The target was a Rap1a immunity protein domain-containing protein from Burkholderiaceae, possibly a single domain of it, with this sequence: MSESEWDSVLTHIDSGNAAWVALVPKLAAGTDGGNSEDLGIGLAYALPKNPKAVLQAIDPDNGPVLGVSRVCSAPFIEDTVKDIPAYIKRAKVALSKVRDPSLQDVKKACLAELAKP

The starting design was an 86-residue minibinder: MSKKEAEKLRKFLIKMLKTPAKRPKIKKAMKKYGVTLEDLIELANEAMGKAKTSDKAAEYASYMLDIAMFPENYKEVKKELMKAMA

A model of the two together, with the target as the first chain:
């Protein structure tokens, strides 16, 4: 898979596009050990932009890649997010607006993870 | 969605369809249910050719990945994909 093609997919995910965020669990299942870290980071980028879609894409059966401890831990590398505290604040505000009853357990877990030092 | 972006997403999907077909369980299911990789590639090319927006491209890719991971559901999921493309 070319780097350009993968970067294009990640750009759609990072933007918080609901259809692409929803595709993430299937992308993780369809890749052979490949860029799984990119998918978790992609969901983290999407979290303040589309928290409902991200909460729906969190997959406890694939915890190391798509679990709450991965997605909600601000897992950014190489200073790609310069102000982590500001990011966490934006993510908490966005999550607070999620009202869907089916998402409240995962929302609570995500907020708890974001609160860790 | 630009023509270049659409081509990138189509090529990406084709490569993603090939990965599950290497797995022994999936290869066995494809043989049992009469689904070839060529069938999947042909369907994916048709679907991505009809995807006018990035949202539609993701939706159709989701159906294609469902088939690639679960060939036993080929007939059912293909039917839903054809409805979505109509």

The site lay within the target's first 32 residues, and the binder met it mainly with helices 1 and 4. On binder helix 1, Leu9, Phe12 and Met16 covered a largely nonpolar surface that included target Met1, Trp6, Val9, Trp20 and Leu27. Binder helix 4 ran past target Asn17, Ala19 and Trp20 and placed three residues around target Lys26. Every structure and binding outcome described here came from computation, and none was measured in an experiment. Each mutant was built on, and compared with, the best design so far, called the template.

The first mutant carried Lys15Ser in binder helix 1, where the lysine had rested on target Met1 and formed a salt bridge with target Glu5. Predicted binding was improved, and the mutant became the template. Ser15 kept the Met1 contact without the salt bridge, while binder Asp55 gained a contact with target Ala19. An exposed salt bridge may return little once the costs of shedding water and ordering a long side chain are paid, which could explain the advantage of serine.

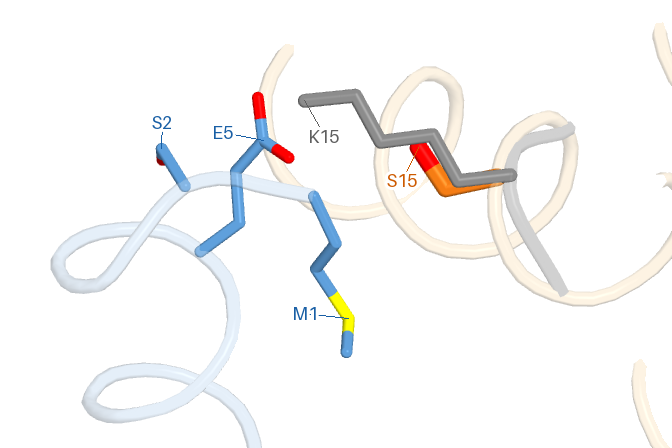
Lys15Ser is shown with target Met1, Ser2 and Glu5, with the old side chain in gray, the new one in orange and target residues in blue. Each close-up shows one of several predicted models, with close polar atoms joined by dashes; the text counts only contacts that most of the models share.

Thr19Tyr replaced a helix 1 threonine that only grazed target Gly30. Predicted affinity was lower, so the threonine stayed. The tyrosine did lie against Gly30, and the contacts give no clear reason for the loss.

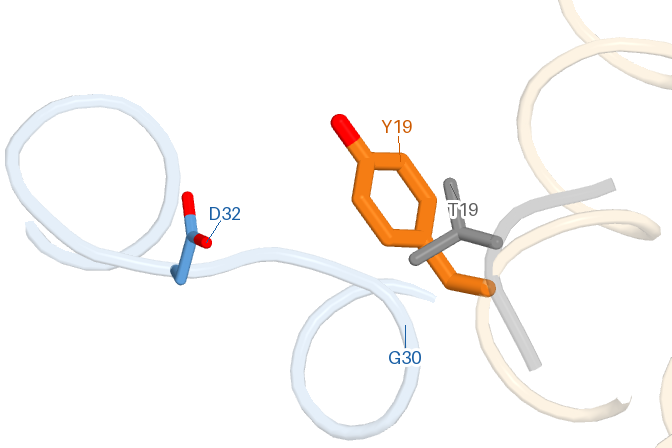
Thr19Tyr is shown beside target Gly30 and Asp32.

In helix 4, Asp55Leu removed an aspartate that hydrogen-bonded to target Asn17 and touched target Ala19. The result was a large predicted loss. Leucine made no hydrogen bond and scarcely reached Ala19. Elsewhere, binder Lys8 gained contact with target Ser8, and binder Asp66 lost its packing against target Lys26. Leucine branches much as aspartate does, so the missing polar group was the likely cause.

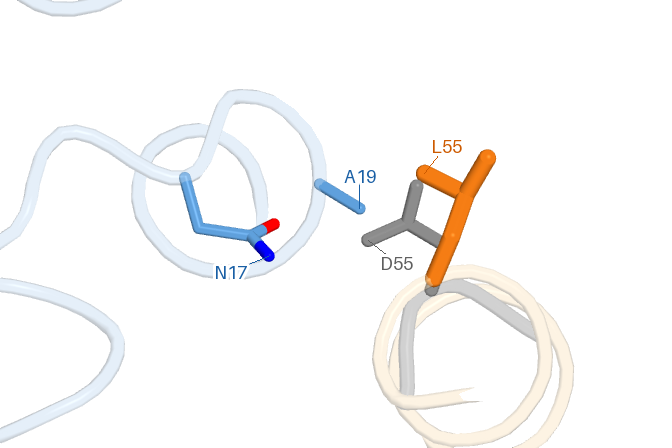
Asp55Leu appears with target Asn17 and Ala19.

Ser62Gln lengthened a helix 4 side chain whose hydroxyl hydrogen-bonded to target Lys26. Predicted binding was greatly reduced. The mutant could not be placed reliably on the target, so its contacts were unknown. Glutamine can also form hydrogen bonds, but it may have been too long for a space that suited serine.

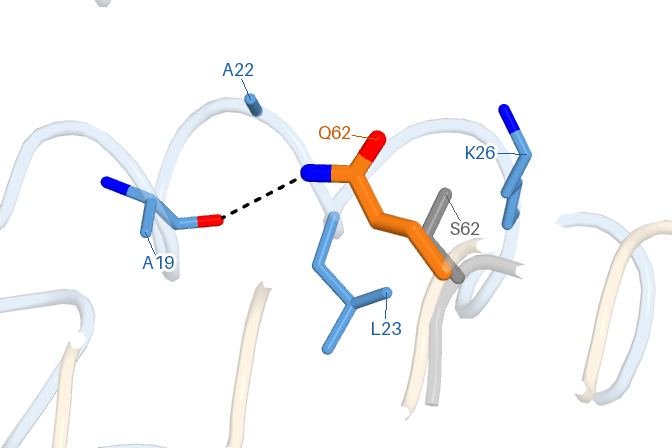
Ser62Gln is drawn with target Ala19, Ala22, Leu23 and Lys26.

Asp55Tyr put an aromatic ring in place of the aspartate that contacted target Asn17 and Ala19. This substitution was predicted to destabilize the complex, and Asp55 was retained. Tyrosine leaned on Ala19 but made no bond to Asn17. Both replacements at this position lost that bond, suggesting that it mattered, and the better contact with Ala19 may explain why tyrosine cost less than leucine.

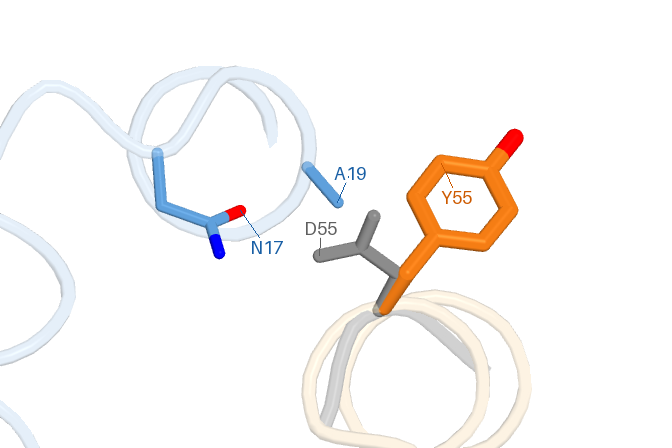
Asp55Tyr is shown next to target Asn17 and Ala19.

Leu65Gln made a polar residue of a helix 4 leucine that lay against target Lys26. Predicted affinity was much lower. Glutamine still touched Lys26, but a contact between binder Met69 and target Ala29 disappeared. A lysine is charged only at its tip, and its hydrocarbon stem was probably better covered by leucine than by an amide.

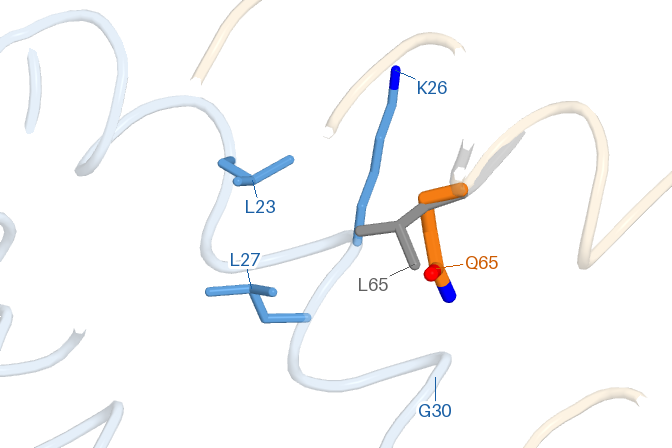
Leu65Gln appears among target Leu23, Lys26, Leu27 and Gly30.

Back in helix 1, Lys8Ala shortened a lysine that hydrogen-bonded to target Ser4. A large predicted loss followed. Alanine touched target Glu5 instead, and three packing contacts vanished elsewhere: binder Ser15 with target Met1, binder Asp66 with target Lys26, and binder Met69 with target Ala29. Losses on both helices suggest that the lysine helped set the position of the whole binder.

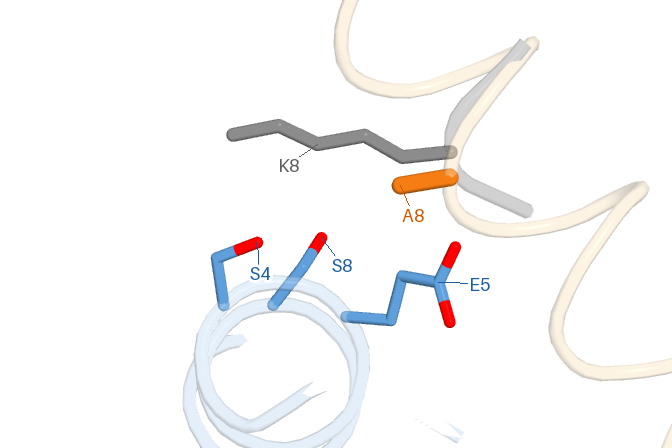
Lys8Ala is drawn with target Ser4, Glu5 and Ser8.

Asp66Gln exchanged a carboxylate for a neutral amide in helix 4, where the aspartate had packed against target Lys26 and formed a salt bridge with it. The change was predicted to destabilize the complex severely, and no dependable bound arrangement emerged. Loss of the charge pairing is a plausible cause, although glutamine is also longer. Set beside Lys15Ser, this result suggests that two salt bridges in one interface can differ greatly in value.

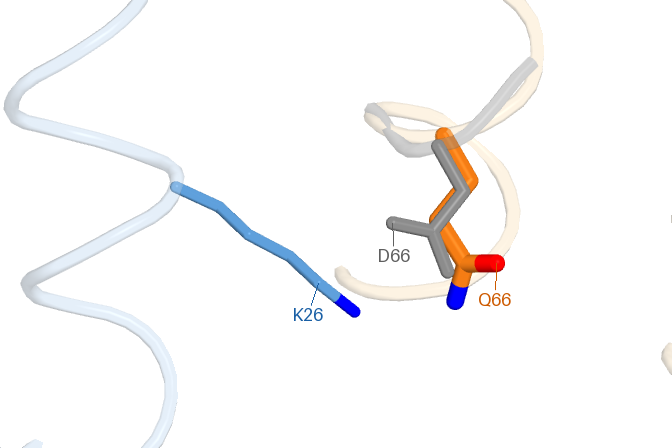
Asp66Gln is shown with target Lys26.

Pro20Ile altered a helix 1 proline that had no consistent contact with the target. Predicted affinity was much higher, and the template became Lys15Ser+Pro20Ile. Isoleucine reached target Ala29 and Gly30. Binder Lys8 also gained contact with target Ser8, while binder Asp55 and Asp66 lost their packing against target Ala19 and Lys26, respectively. Alanine and glycine leave a shallow surface on a helix, which a branched nonpolar side chain probably covered well. Removing proline's constraint on the backbone may also have helped.

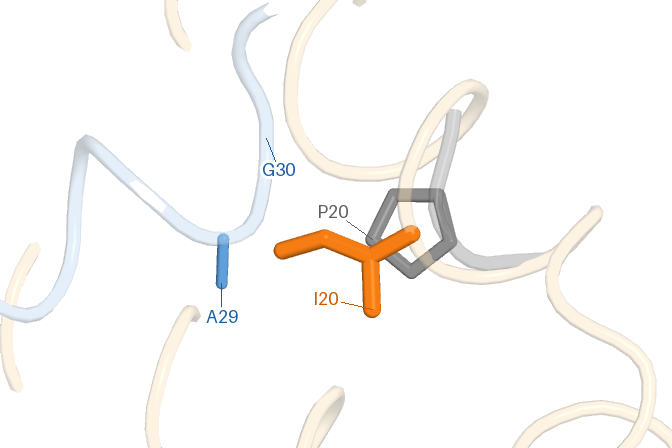
Pro20Ile appears beside target Ala29 and Gly30.

Ser62Thr added a methyl group to the serine that hydrogen-bonded to target Lys26. Predicted binding was reduced, and the serine stayed. Threonine touched Lys26 but made no hydrogen bond, despite having a hydroxyl. Its branch may have turned that hydroxyl away. Together with Ser62Gln, this pointed to a position with little room for anything larger than serine.

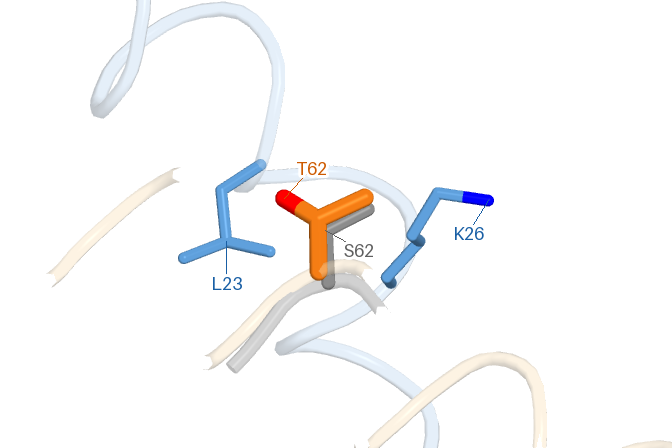
Ser62Thr is drawn with target Leu23 and Lys26.

Met69Phe replaced a helix 4 methionine that rested on target Ala29. It brought a predicted gain and was carried forward, making the template Lys15Ser+Pro20Ile+Met69Phe. The ring covered both Ala29 and Gly30, perhaps because a flat, rigid side chain suits such a shallow surface. Binder Glu5 and Leu9 gained packing against target His12 and Val9, respectively. In exchange, binder Met16 lost contact with target Thr31, binder Thr19 with Gly30, and binder Ile20 with Ala29.

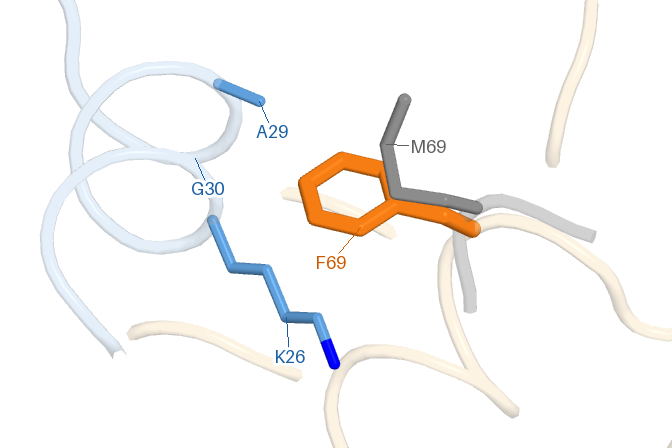
Met69Phe is shown with target Lys26, Ala29 and Gly30.

Glu72Lys reversed the charge of a binder loop residue that made no lasting contact with the target. Predicted binding was essentially unchanged, and the template was kept. The lysine found no partner either, probably because the position was too far from the site for its charge to matter.

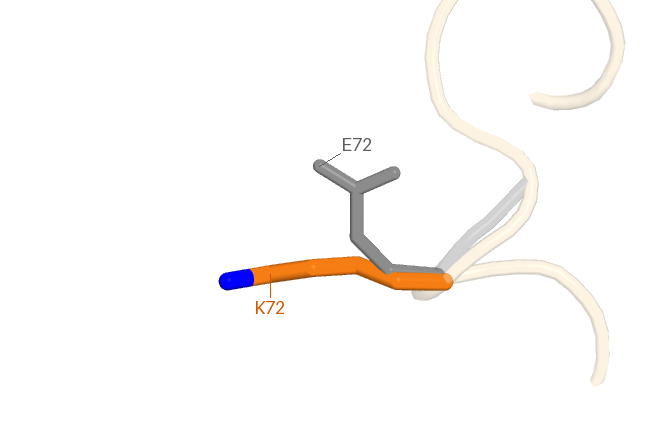
Glu72Lys is shown with no target residue near enough to draw.

Ala58Val enlarged a helix 4 alanine that sat against target Ala19 and Trp20. Predicted affinity was far lower, and the modelled complex was too uncertain for contacts to be read. The alanine probably filled a tight space, where two extra methyl groups would push the helices apart. Valine is also less favorable than alanine within a helix.

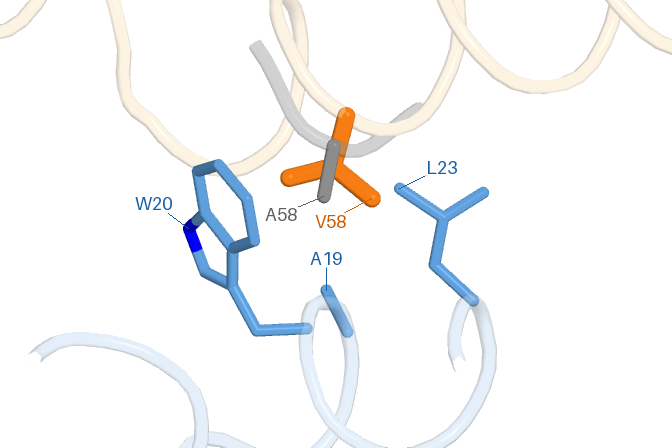
Ala58Val appears with target Ala19, Trp20 and Leu23.

Glu5Asp shortened the binder's helix 1 glutamate, which hydrogen-bonded to target Ser8 and His12 and also packed against the histidine. Predicted affinity stayed about the same, so the substitution was not adopted. Aspartate preserved all these contacts, and binder Lys8 added packing against target Ser4. A carboxylate of either length apparently reached both partners.

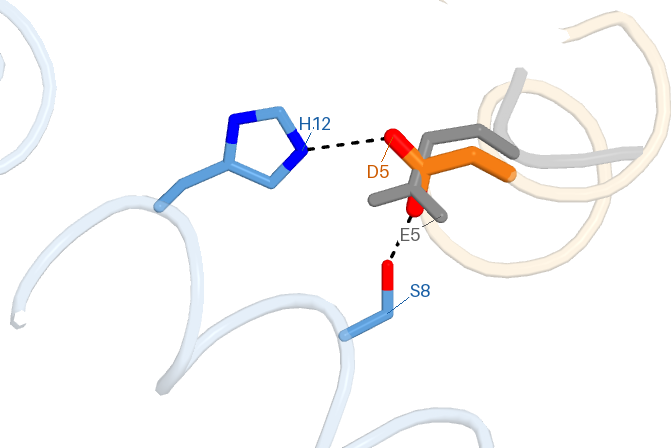
Binder Glu5Asp is drawn with target Ser8 and His12.

Ala57Ile placed a larger nonpolar residue in helix 4, where alanine only brushed target Trp20. There was no clear predicted gain or loss, and the template stood. Isoleucine made fuller contact with Trp20, while binder Glu5 lost its packing against target His12. Unlike neighboring position 58, this position seemed to have spare room, though filling it earned nothing overall.

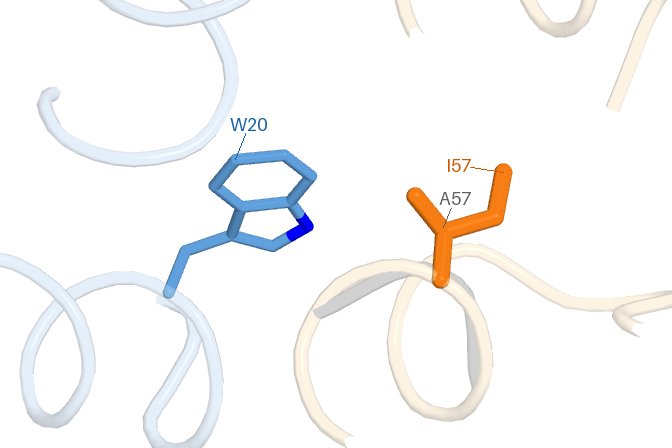
Ala57Ile is shown beside target Trp20.

One helical turn along, Ala61Tyr replaced an alanine in marginal contact with target Leu23. Predicted binding was about level with that of the template, which was retained. Tyrosine reached target Trp20, Leu23 and Leu27. However, binder Phe12 gave up target Leu27 and touched target Glu5, and the binder's own Glu5 stopped packing against target His12. The ring may simply have traded existing contacts for new ones of similar worth.

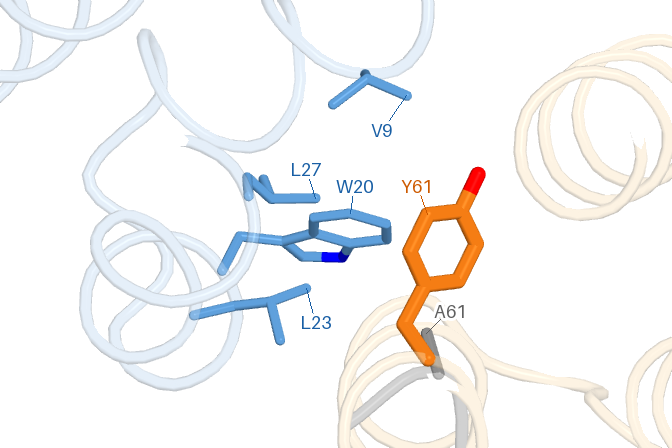
Ala61Tyr appears among target Val9, Trp20, Leu23 and Leu27.

Ser54Thr changed a helix 4 serine that hydrogen-bonded to target His12 and Trp20, with a further backbone hydrogen bond to Trp20. Predicted affinity was effectively unchanged, and serine was kept. Threonine held the backbone bond and rested against His12, but the side-chain bonds were gone, as was the packing of binder Glu5 on His12 and of binder Leu9 on target Val9. The new contact may have compensated, or the lost bonds may have contributed little.

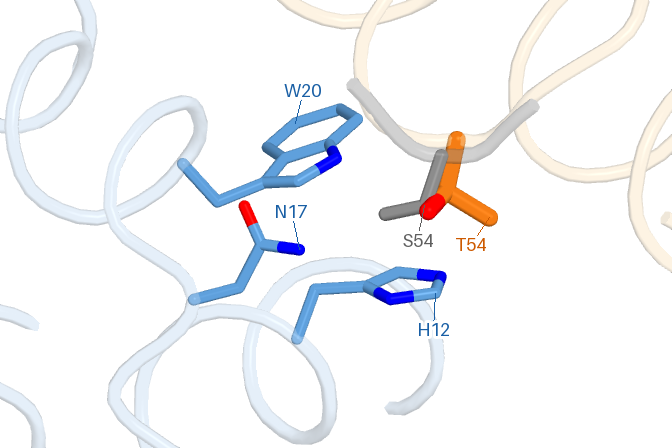
Ser54Thr is drawn with target His12, Asn17 and Trp20.

Lys11Asn substituted a shorter, neutral residue for a helix 1 lysine that lay against target Glu5. It was predicted neither to stabilize nor to destabilize the complex appreciably, and was not carried forward. Asparagine made the same contact, suggesting that the positive charge had added little there.

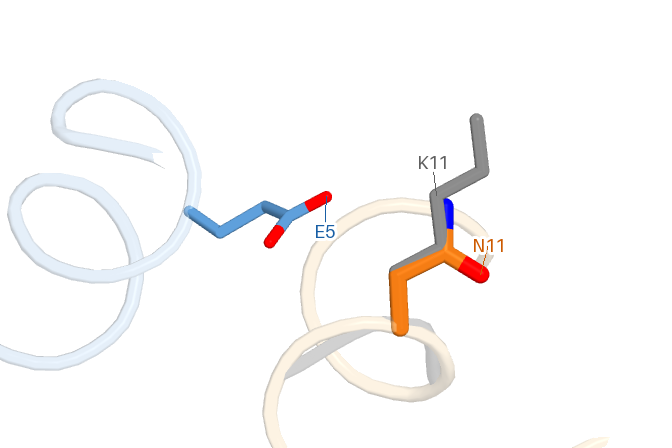
Lys11Asn is shown next to target Glu5.

The best design overall was Lys15Ser+Pro20Ile+Met69Phe, with a confidently modelled interface and much higher predicted affinity than the start. Its sequence was: MSKKEAEKLRKFLISMLKTIAKRPKIKKAMKKYGVTLEDLIELANEAMGKAKTSDKAAEYASYMLDIAFFPENYKEVKKELMKAMA

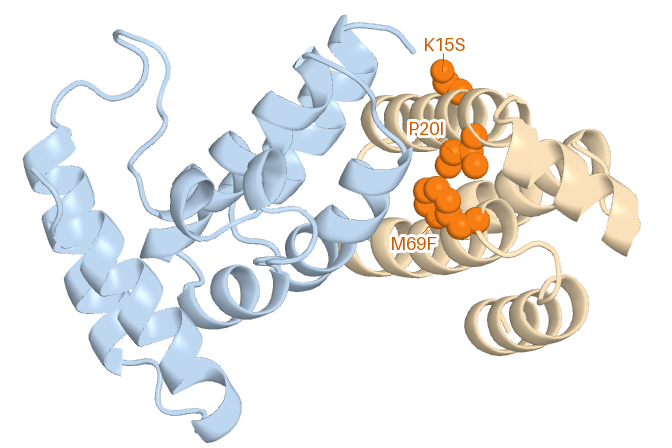
The whole final complex is shown with the target in pale blue, the binder in pale orange and the side chains that differ from the start as orange spheres.

Taken together, the predictions favored a binder that covered target Ala29 and Gly30 with nonpolar side chains, isoleucine at position 20 and phenylalanine at 69. They also preferred serine to lysine at position 15, where it hydrogen-bonded to the backbone of target Met1 in the final model. Binder Leu9, Phe12 and Met16 formed the nonpolar center of the interface, and binder Arg23 engaged the backbone of target Ala29 and the charge of target Asp32, although none of these four was varied.

Around target Lys26, the predictions favored three complementary binder side chains: a small hydroxyl at 62, a nonpolar leucine at 65 and a carboxylate at 66. They also favored Lys8 facing target Ser4, Asp55 facing target Asn17, and a small Ala58 against target Ala19 and Trp20. Binder positions 5, 11, 54, 57, 61 and 72 each tolerated the one substitution tried, without benefit. The changes to avoid, as far as these predictions went, were added bulk at 58 or 62, tyrosine at 19, a polar residue at 65, and removal of the charged groups at 8, 55 or 66.